Fitting a minibinder to a microbial acylphosphatase

The binding site on this acylphosphatase from Microbacterium hominis poses a mixed chemical problem. It offers hydrophobic side chains to cover, but also positively charged arginines and glycine-containing loops whose polar backbone is costly to bury without a partner. Here a 76-residue helical minibinder meets that surface.

Target sequence: MMRVHLVARGGVQGVGYRFTMEAVAARVGATGWVRNRPDGSVEAEVEGSDAAVADVVDWARRGPRGGWVDDVQVEQIAPEGSGVFEIRRDG

Starting binder sequence: EELDSSPEFVVKLMEVAFGIDDSKSPLARRVRRVVREQPEKAIAFLKDLIEKETDEDYRLSHEIALKRLEEYAARQ

Backbone model:
Amino acid sequence: MMRVHLVARGGVQGVGYRFTMEAVAARVGATGWVRNRPDGSVEAEVEGSDAAVADVVDWARRGPRGGWVDDVQVEQIAPEGSGVFEIRRDG
Amino acid sequence: EELDSSPEFVVKLMEVAFGIDDSKSPLARRVRRVVREQPEKAIAFLKDLIEKETDEDYRLSHEIALKRLEEYAARQ
């Protein structure tokens, strides 16, 4: 199991980034959370197999059709044993 | 209430279905009213989007939203 923290920047808010990431996570069996930040970025933590996390990160770099992604910063962090993938309140 | 295939309407409908809508805009109020008062119309709209969608991830996101609206409708 691995876990990453990521921050996506660009035209990523209000374009379906969060709920599409949840769908991708569900498809690949990843858990964690995603939220909008006040600075216009989207922040997430993604946990799962190496392949599942890689798939979510690959999607995160492309983003949804209605937006654009300038940059995704990714950092590996300690797994927490998350059981679900959730959309969190803005923070 | 007239359904709208614009990207903004679809995104707002998805946000409402996922329980993450925080807007007080006229669009948000219209979408919430449709979901509350005519959930079968919102469900039919999503089913049509699912049938026409070719991107696997968008199809799945719409299917998740559909399930949530169906669960809402079943609970009243």

Every complex described is a computed model, and every binding outcome is a prediction rather than a measurement. Each round applies mutations to the baseline, the best binder so far. Mutations always refer to the binder.

Round 1. M14V and E15V change neighbors in the first helix. Both original residues rest on target F19, and E15 also forms a salt bridge with target R18. Predicted affinity decreases sharply, and no reliable complex emerges. Valine is short, uncharged and a modest helix former, so reach, charge pairing and helix stability may all suffer.

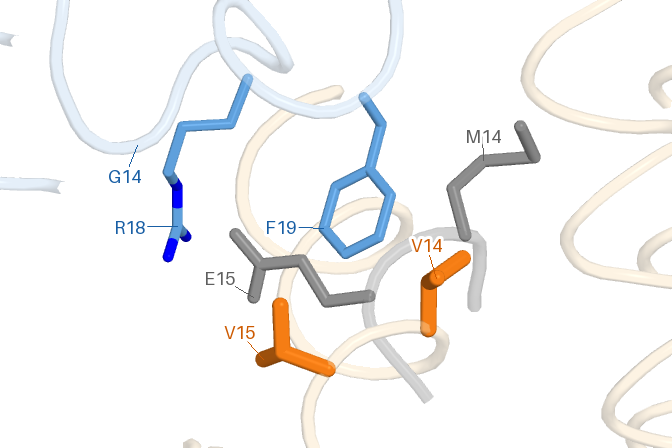
E15V and M14V near target G14, R18 and F19, with old side chains gray, new ones orange and target residues blue. Dashes in these pictures mark polar contacts in a single prediction; the text counts only contacts that most of the models share.

Round 2. M14W, D22K and E53Q alter a contact with target F19, an acid close to target D90 and a salt bridge to target R65, respectively. The variant scores far below the baseline. Its placement is uncertain, but tryptophan's bulk may outweigh any relief of repulsion at position 22.

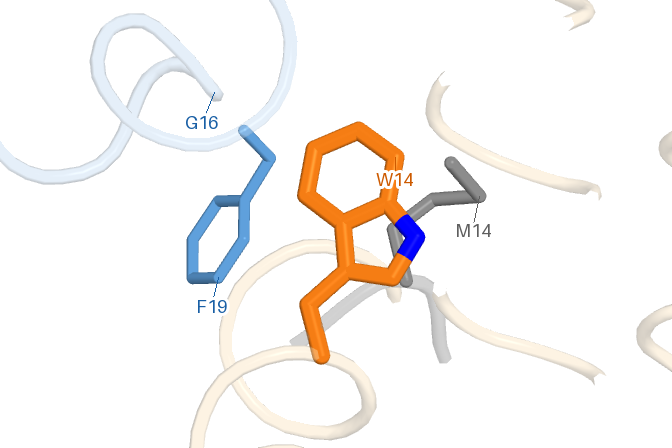
M14W with target G16 and F19.

Round 3. F18V shrinks a ring that touches target F19, E22 and I87, while I64A trims a side chain lying against target A23. The pair is predicted to be damaging. The model cannot settle on an arrangement, plausibly because both mutations remove hydrophobic surface.

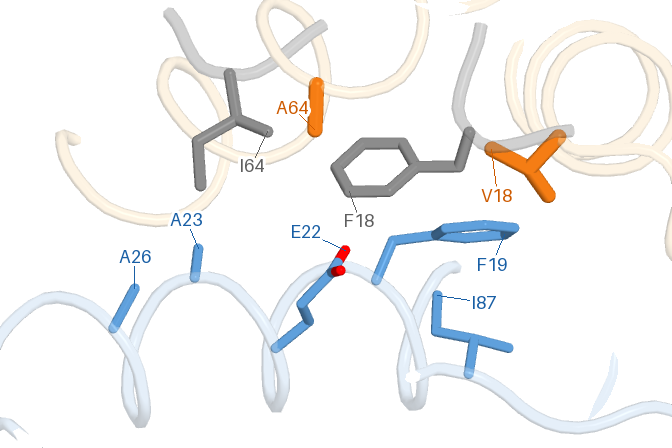
F18V and I64A with target F19, E22, A23, A26 and I87.

Round 4. I20E replaces a loop residue touching target I87. Y58E replaces a fourth-helix tyrosine that lies against target P64 and R65 and hydrogen-bonds to the latter's backbone. This design is predicted to bind more weakly. Binder E58 keeps the proline contact and hydrogen bond. Binder E20 leaves target I87 for F19 and R18, while binder E15 loses its bridge to that arginine. The two acids may be competing for one partner.

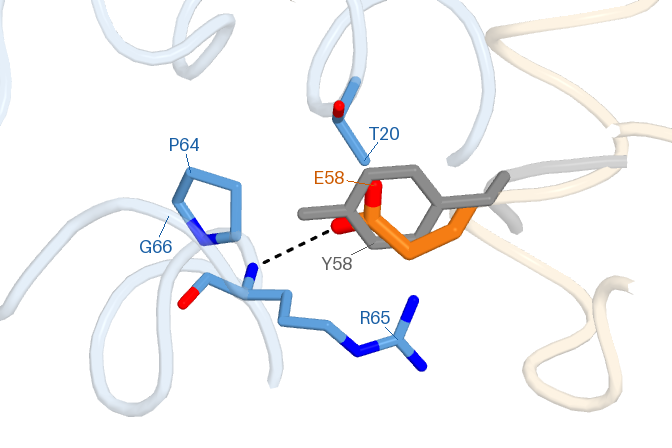
Y58E with target T20, P64, R65 and G66.

Round 5. I20V shortens the side chain on target I87, while E53S and E56L remove acids paired with target R65 and R27. By the model, the variant is less likely to bind. No dependable structure results, so the cost cannot be divided between packing and charge.

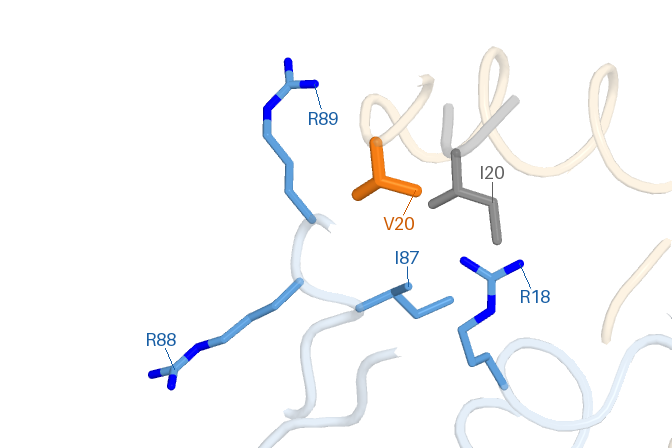
I20V with target R18, I87, R88 and R89.

Round 6. I20L reshapes the residue on target I87, and L60F puts a ring where leucine touches target A23 and R27. The combination is predicted to be tolerated, with no clear gain, so the baseline stays. Binder L20 reaches both target F19 and I87, while F60 keeps only target A23 and binder E56 loses target R27. Small gains and losses may cancel.

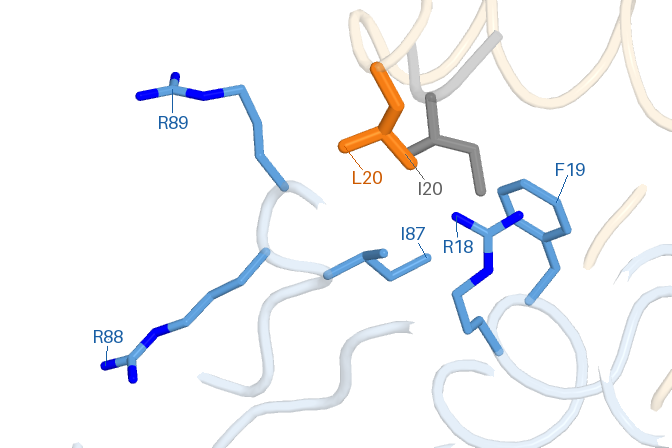
I20L with target R18, F19, I87, R88 and R89.

Round 7. M14F and F18Q change two residues that cover target F19, the second also touching target E22 and I87. The design is predicted to bind much more weakly and has no trustworthy docked position. A new ring at 14 apparently cannot replace the one at 18, and may itself fit poorly.

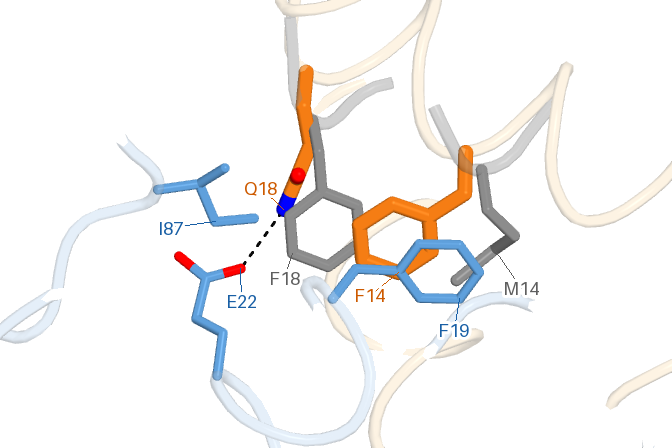
F18Q and M14F with target F19, E22 and I87.

Round 8. D57P replaces an acid that touches target V24 and pairs with target R27. L60G removes the side chain on target A23 and R27. Predicted affinity decreases. Binder P57 contacts target T20 and V24 but forms no salt bridge, and G60 only grazes target A23. Proline and glycine could also loosen the fourth helix.

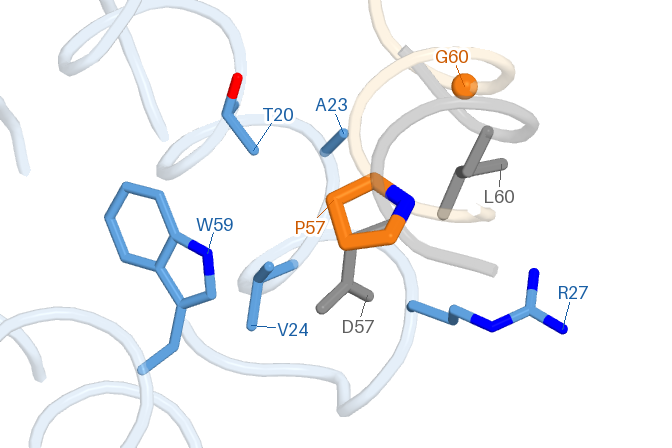
D57P and L60G with target T20, A23, V24, R27 and W59.

Round 9. I20L again changes the contact with target I87, now alongside E56K, which reverses a charge paired with target R27. The variant scores about level with the baseline and is not kept. Binder L20 again adds target F19, while K56 sits near the like-charged arginine. The bridge from position 56 seems dispensable, unless leucine offsets its loss.

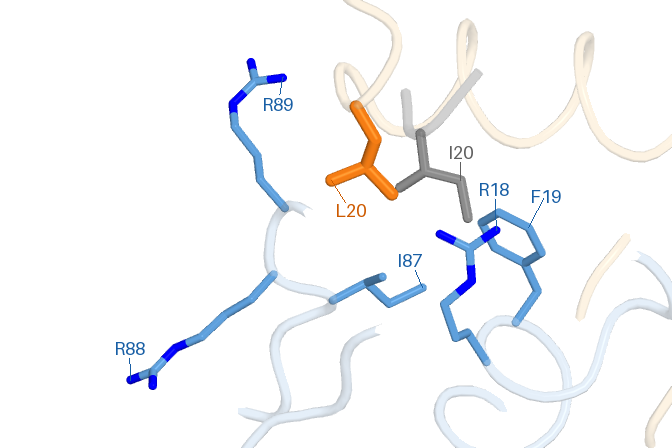
I20L with target R18, F19, I87, R88 and R89.

Round 10. V11E puts an acid where valine touches target V15 and F19. G19A adds a methyl group at a loop position with no steady target contact. Predicted affinity increases greatly, and both mutations enter the baseline.

Binder E11 lies against target G14, hydrogen-bonds to the backbone of target G16 and forms a salt bridge with target R18. A carboxylate suits this pairing of backbone amides with a positive charge. Binder A19 and D21 gain backbone hydrogen bonds to target R89, and binder Y58 bonds to the backbone of target V15. Either mutation, or both, could drive the gain.

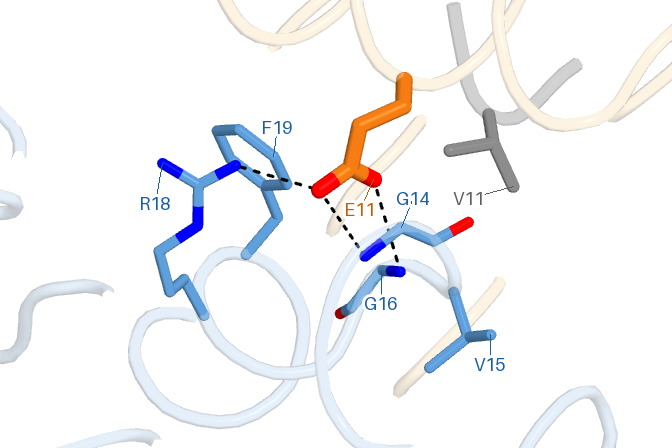
V11E with target G14, V15, G16, R18 and F19.

Round 11. M14F enlarges a residue on target F19, and E15D shortens an acid that touches target F19 and pairs with target R18. Together they are predicted to be severely damaging. Binder F14 still meets the target ring, whereas D15 keeps the bridge but loses its packing. The hydrogen bonds from binder D21 and Y58 also disappear, suggesting a shifted fit.

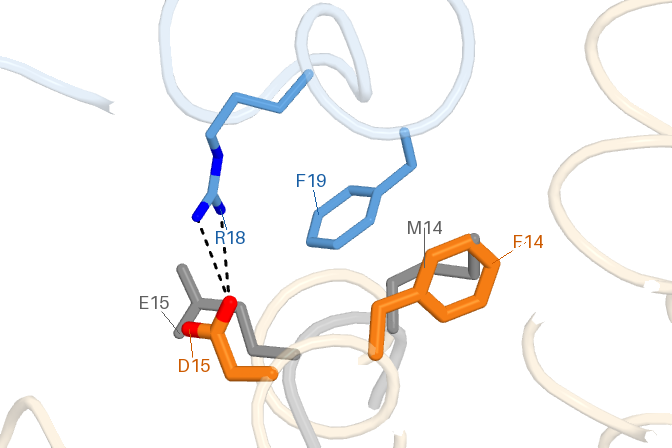
E15D and M14F with target R18 and F19.

Round 12. E11D shortens the acid engaging target G14, G16 and R18. I20E changes a residue that touches target F19 and I87 and makes a backbone bond to target R89, while D48N lies away from the interface. The variant scores far below the baseline. Binder D11 retains the salt bridge but loses the backbone bond, and E20 merely brushes target R89. Shorter reach and lost hydrophobic cover are both plausible causes.

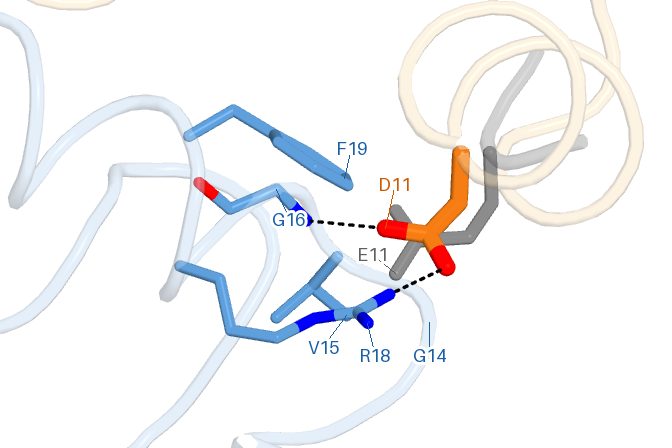
E11D with target G14, V15, G16, R18 and F19.

Round 13. E15N removes a charge paired with target R18, D21S changes a residue with a backbone bond to target R89, and E53K reverses the charge facing target R65. The model finds binding much less likely and gives no reliable placement. Removing three acids may reduce attraction to this arginine-rich site.

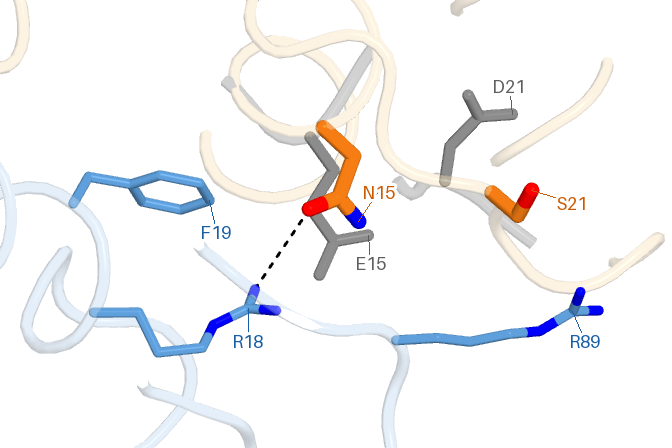
E15N and D21S with target R18, F19 and R89.

Round 14. E11D shortens the side chain reaching target G14, G16 and R18, and E53P replaces the partner of target R65. Predicted affinity decreases steeply, leaving the complex ill defined. Aspartate may again fall short, although proline could also distort the binder's loop.

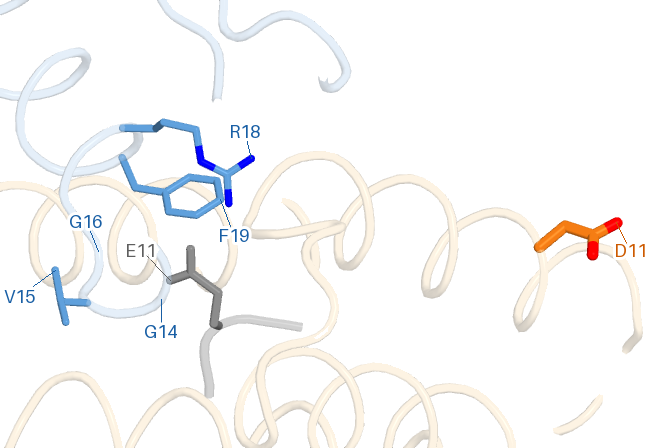
E11D with target G14, V15, G16, R18 and F19, the variant laid onto the earlier design's pose.

Round 15. E53K reverses the acid paired with target R65. Y58E replaces the tyrosine that now touches target P64 and bonds to the backbone of target V15. The design is predicted to bind more tightly and becomes the baseline. Binder K53 makes no steady contact, while E58 touches target T20 and P64 and hydrogen-bonds to the backbone of target R65. That makes E58 the likelier contributor, and suggests that the decline in round 4 came from I20E or the different background.

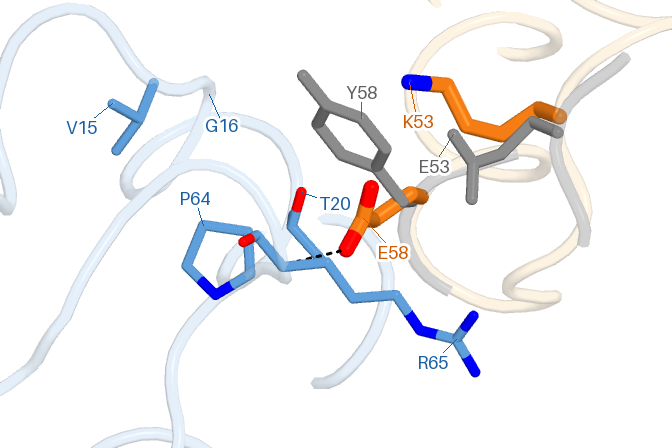
Y58E and E53K with target V15, G16, T20, P64 and R65.

Round 16. E11I replaces the acid that bonds to the backbone of target G14 and G16 and pairs with target R18. I20Y enlarges the residue on target F19 and I87. The result scores well below the baseline, by a wide margin. Binder I11 touches target G14 and V15 but cannot make the glutamate's polar bonds. Binder Y20 gains a bond to the backbone of target I87 but leaves target F19. Both losses probably matter.

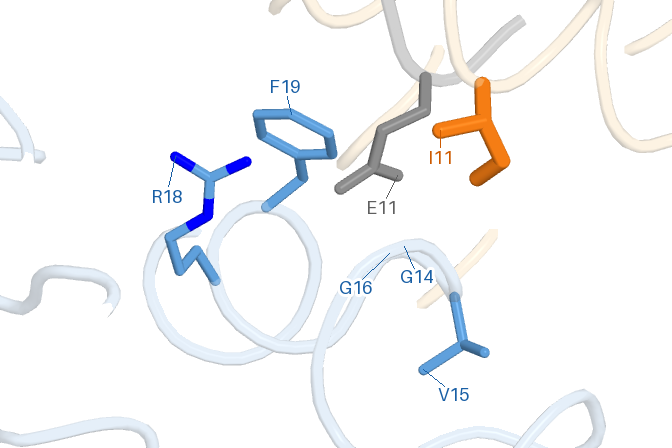
E11I with target G14, V15, G16, R18 and F19.

Round 17. P7L and K53E change residues with no steady target contact, and M14K replaces the methionine on target F19. The set is predicted to be advantageous, and all three are carried forward. Binder L7 reaches target G66, E53 restores the bridge to target R65, and K14 still lies on target F19. Lysine's slender, flexible chain may mimic methionine where valine and aromatic rings do not, but no mutation is tested alone.

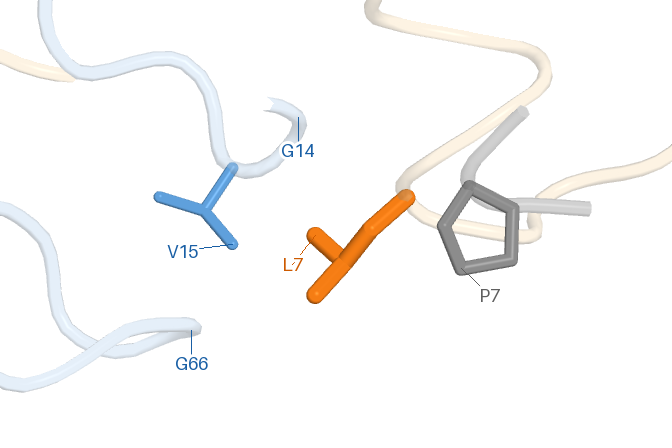
P7L with target G14, V15 and G66.

Round 18. A19L enlarges a residue whose backbone bonds to target R89, and D55E lengthens one that skims target R65. E58K reverses the acid touching target P64 and the backbone of target R65. The variant is predicted to bind far more weakly, with no convincing complex. Lysine cannot accept a hydrogen bond as glutamate does, and leucine may crowd the loop.

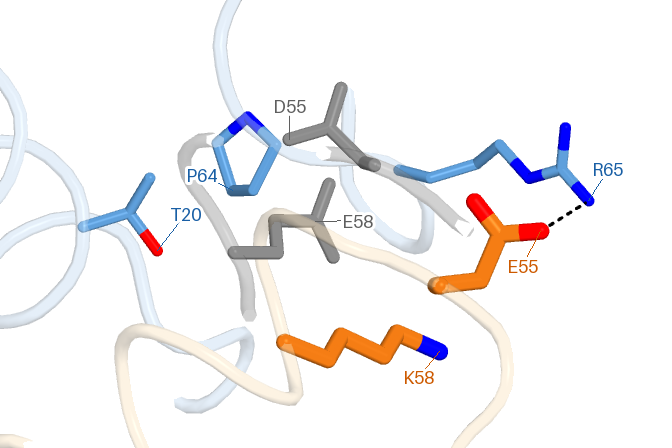
E58K and D55E with target T20, P64 and R65.

Round 19. E15D shortens the acid contacting target R18 and F19, and I20Y replaces the isoleucine on target F19, I87 and R89. The pair is predicted to be highly damaging. Binder D15 keeps both contacts, and Y20 bonds to the backbone of target I87 while leaving target F19. Binder F18 loses target I87, and binder A19 loses its bond to target R89, so tyrosine may be displacing the loop.

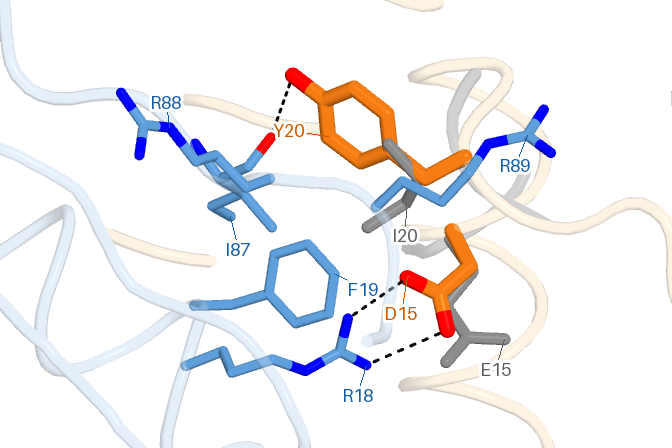
I20Y and E15D with target R18, F19, I87, R88 and R89.

The best design overall comes from round 17 and differs from the start by P7L, V11E, M14K, G19A and Y58E. It is predicted to bind far more tightly than the starting binder, with a confidently modeled interface.

Final binder sequence: EELDSSLEFVEKLKEVAFAIDDSKSPLARRVRRVVREQPEKAIAFLKDLIEKETDEDERLSHEIALKRLEEYAARQ

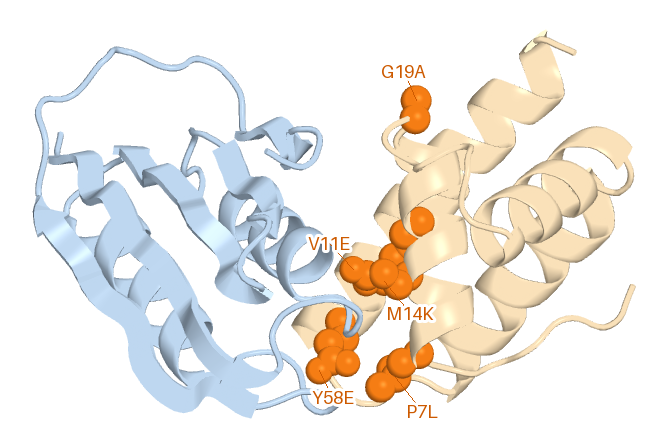
The whole final complex, with the target pale blue, the binder pale orange and side chains that differ from the start as orange spheres.

The predictions favor a binder that surrounds target F19 with nonpolar surface and places acids at the polar rim. Binder F18 and an isoleucine or leucine at 20 cover target F19 and I87, helped at F19 by a flexible, unbranched chain at 14. Binder L60 and I64 cover target A23, L7 reaches target G66, and a small alanine at 19 accompanies a backbone bond to target R89.

Glutamate is favored at binder position 11, where it reaches both the target's G14 to G16 backbone and R18, and at 15, where it pairs with the same arginine. Binder E58 meets the backbone of target R65, and D57 pairs with target R27. The salt bridges from binder 53 and 56 appear less essential.

The modeled results argue against shortening or neutralizing binder 11 and 15, aromatic rings at 14, glutamate or tyrosine at 20, loss of the ring at 18, and proline or glycine in the fourth helix. Since every round combines mutations, these preferences remain inferences from the pattern across variants.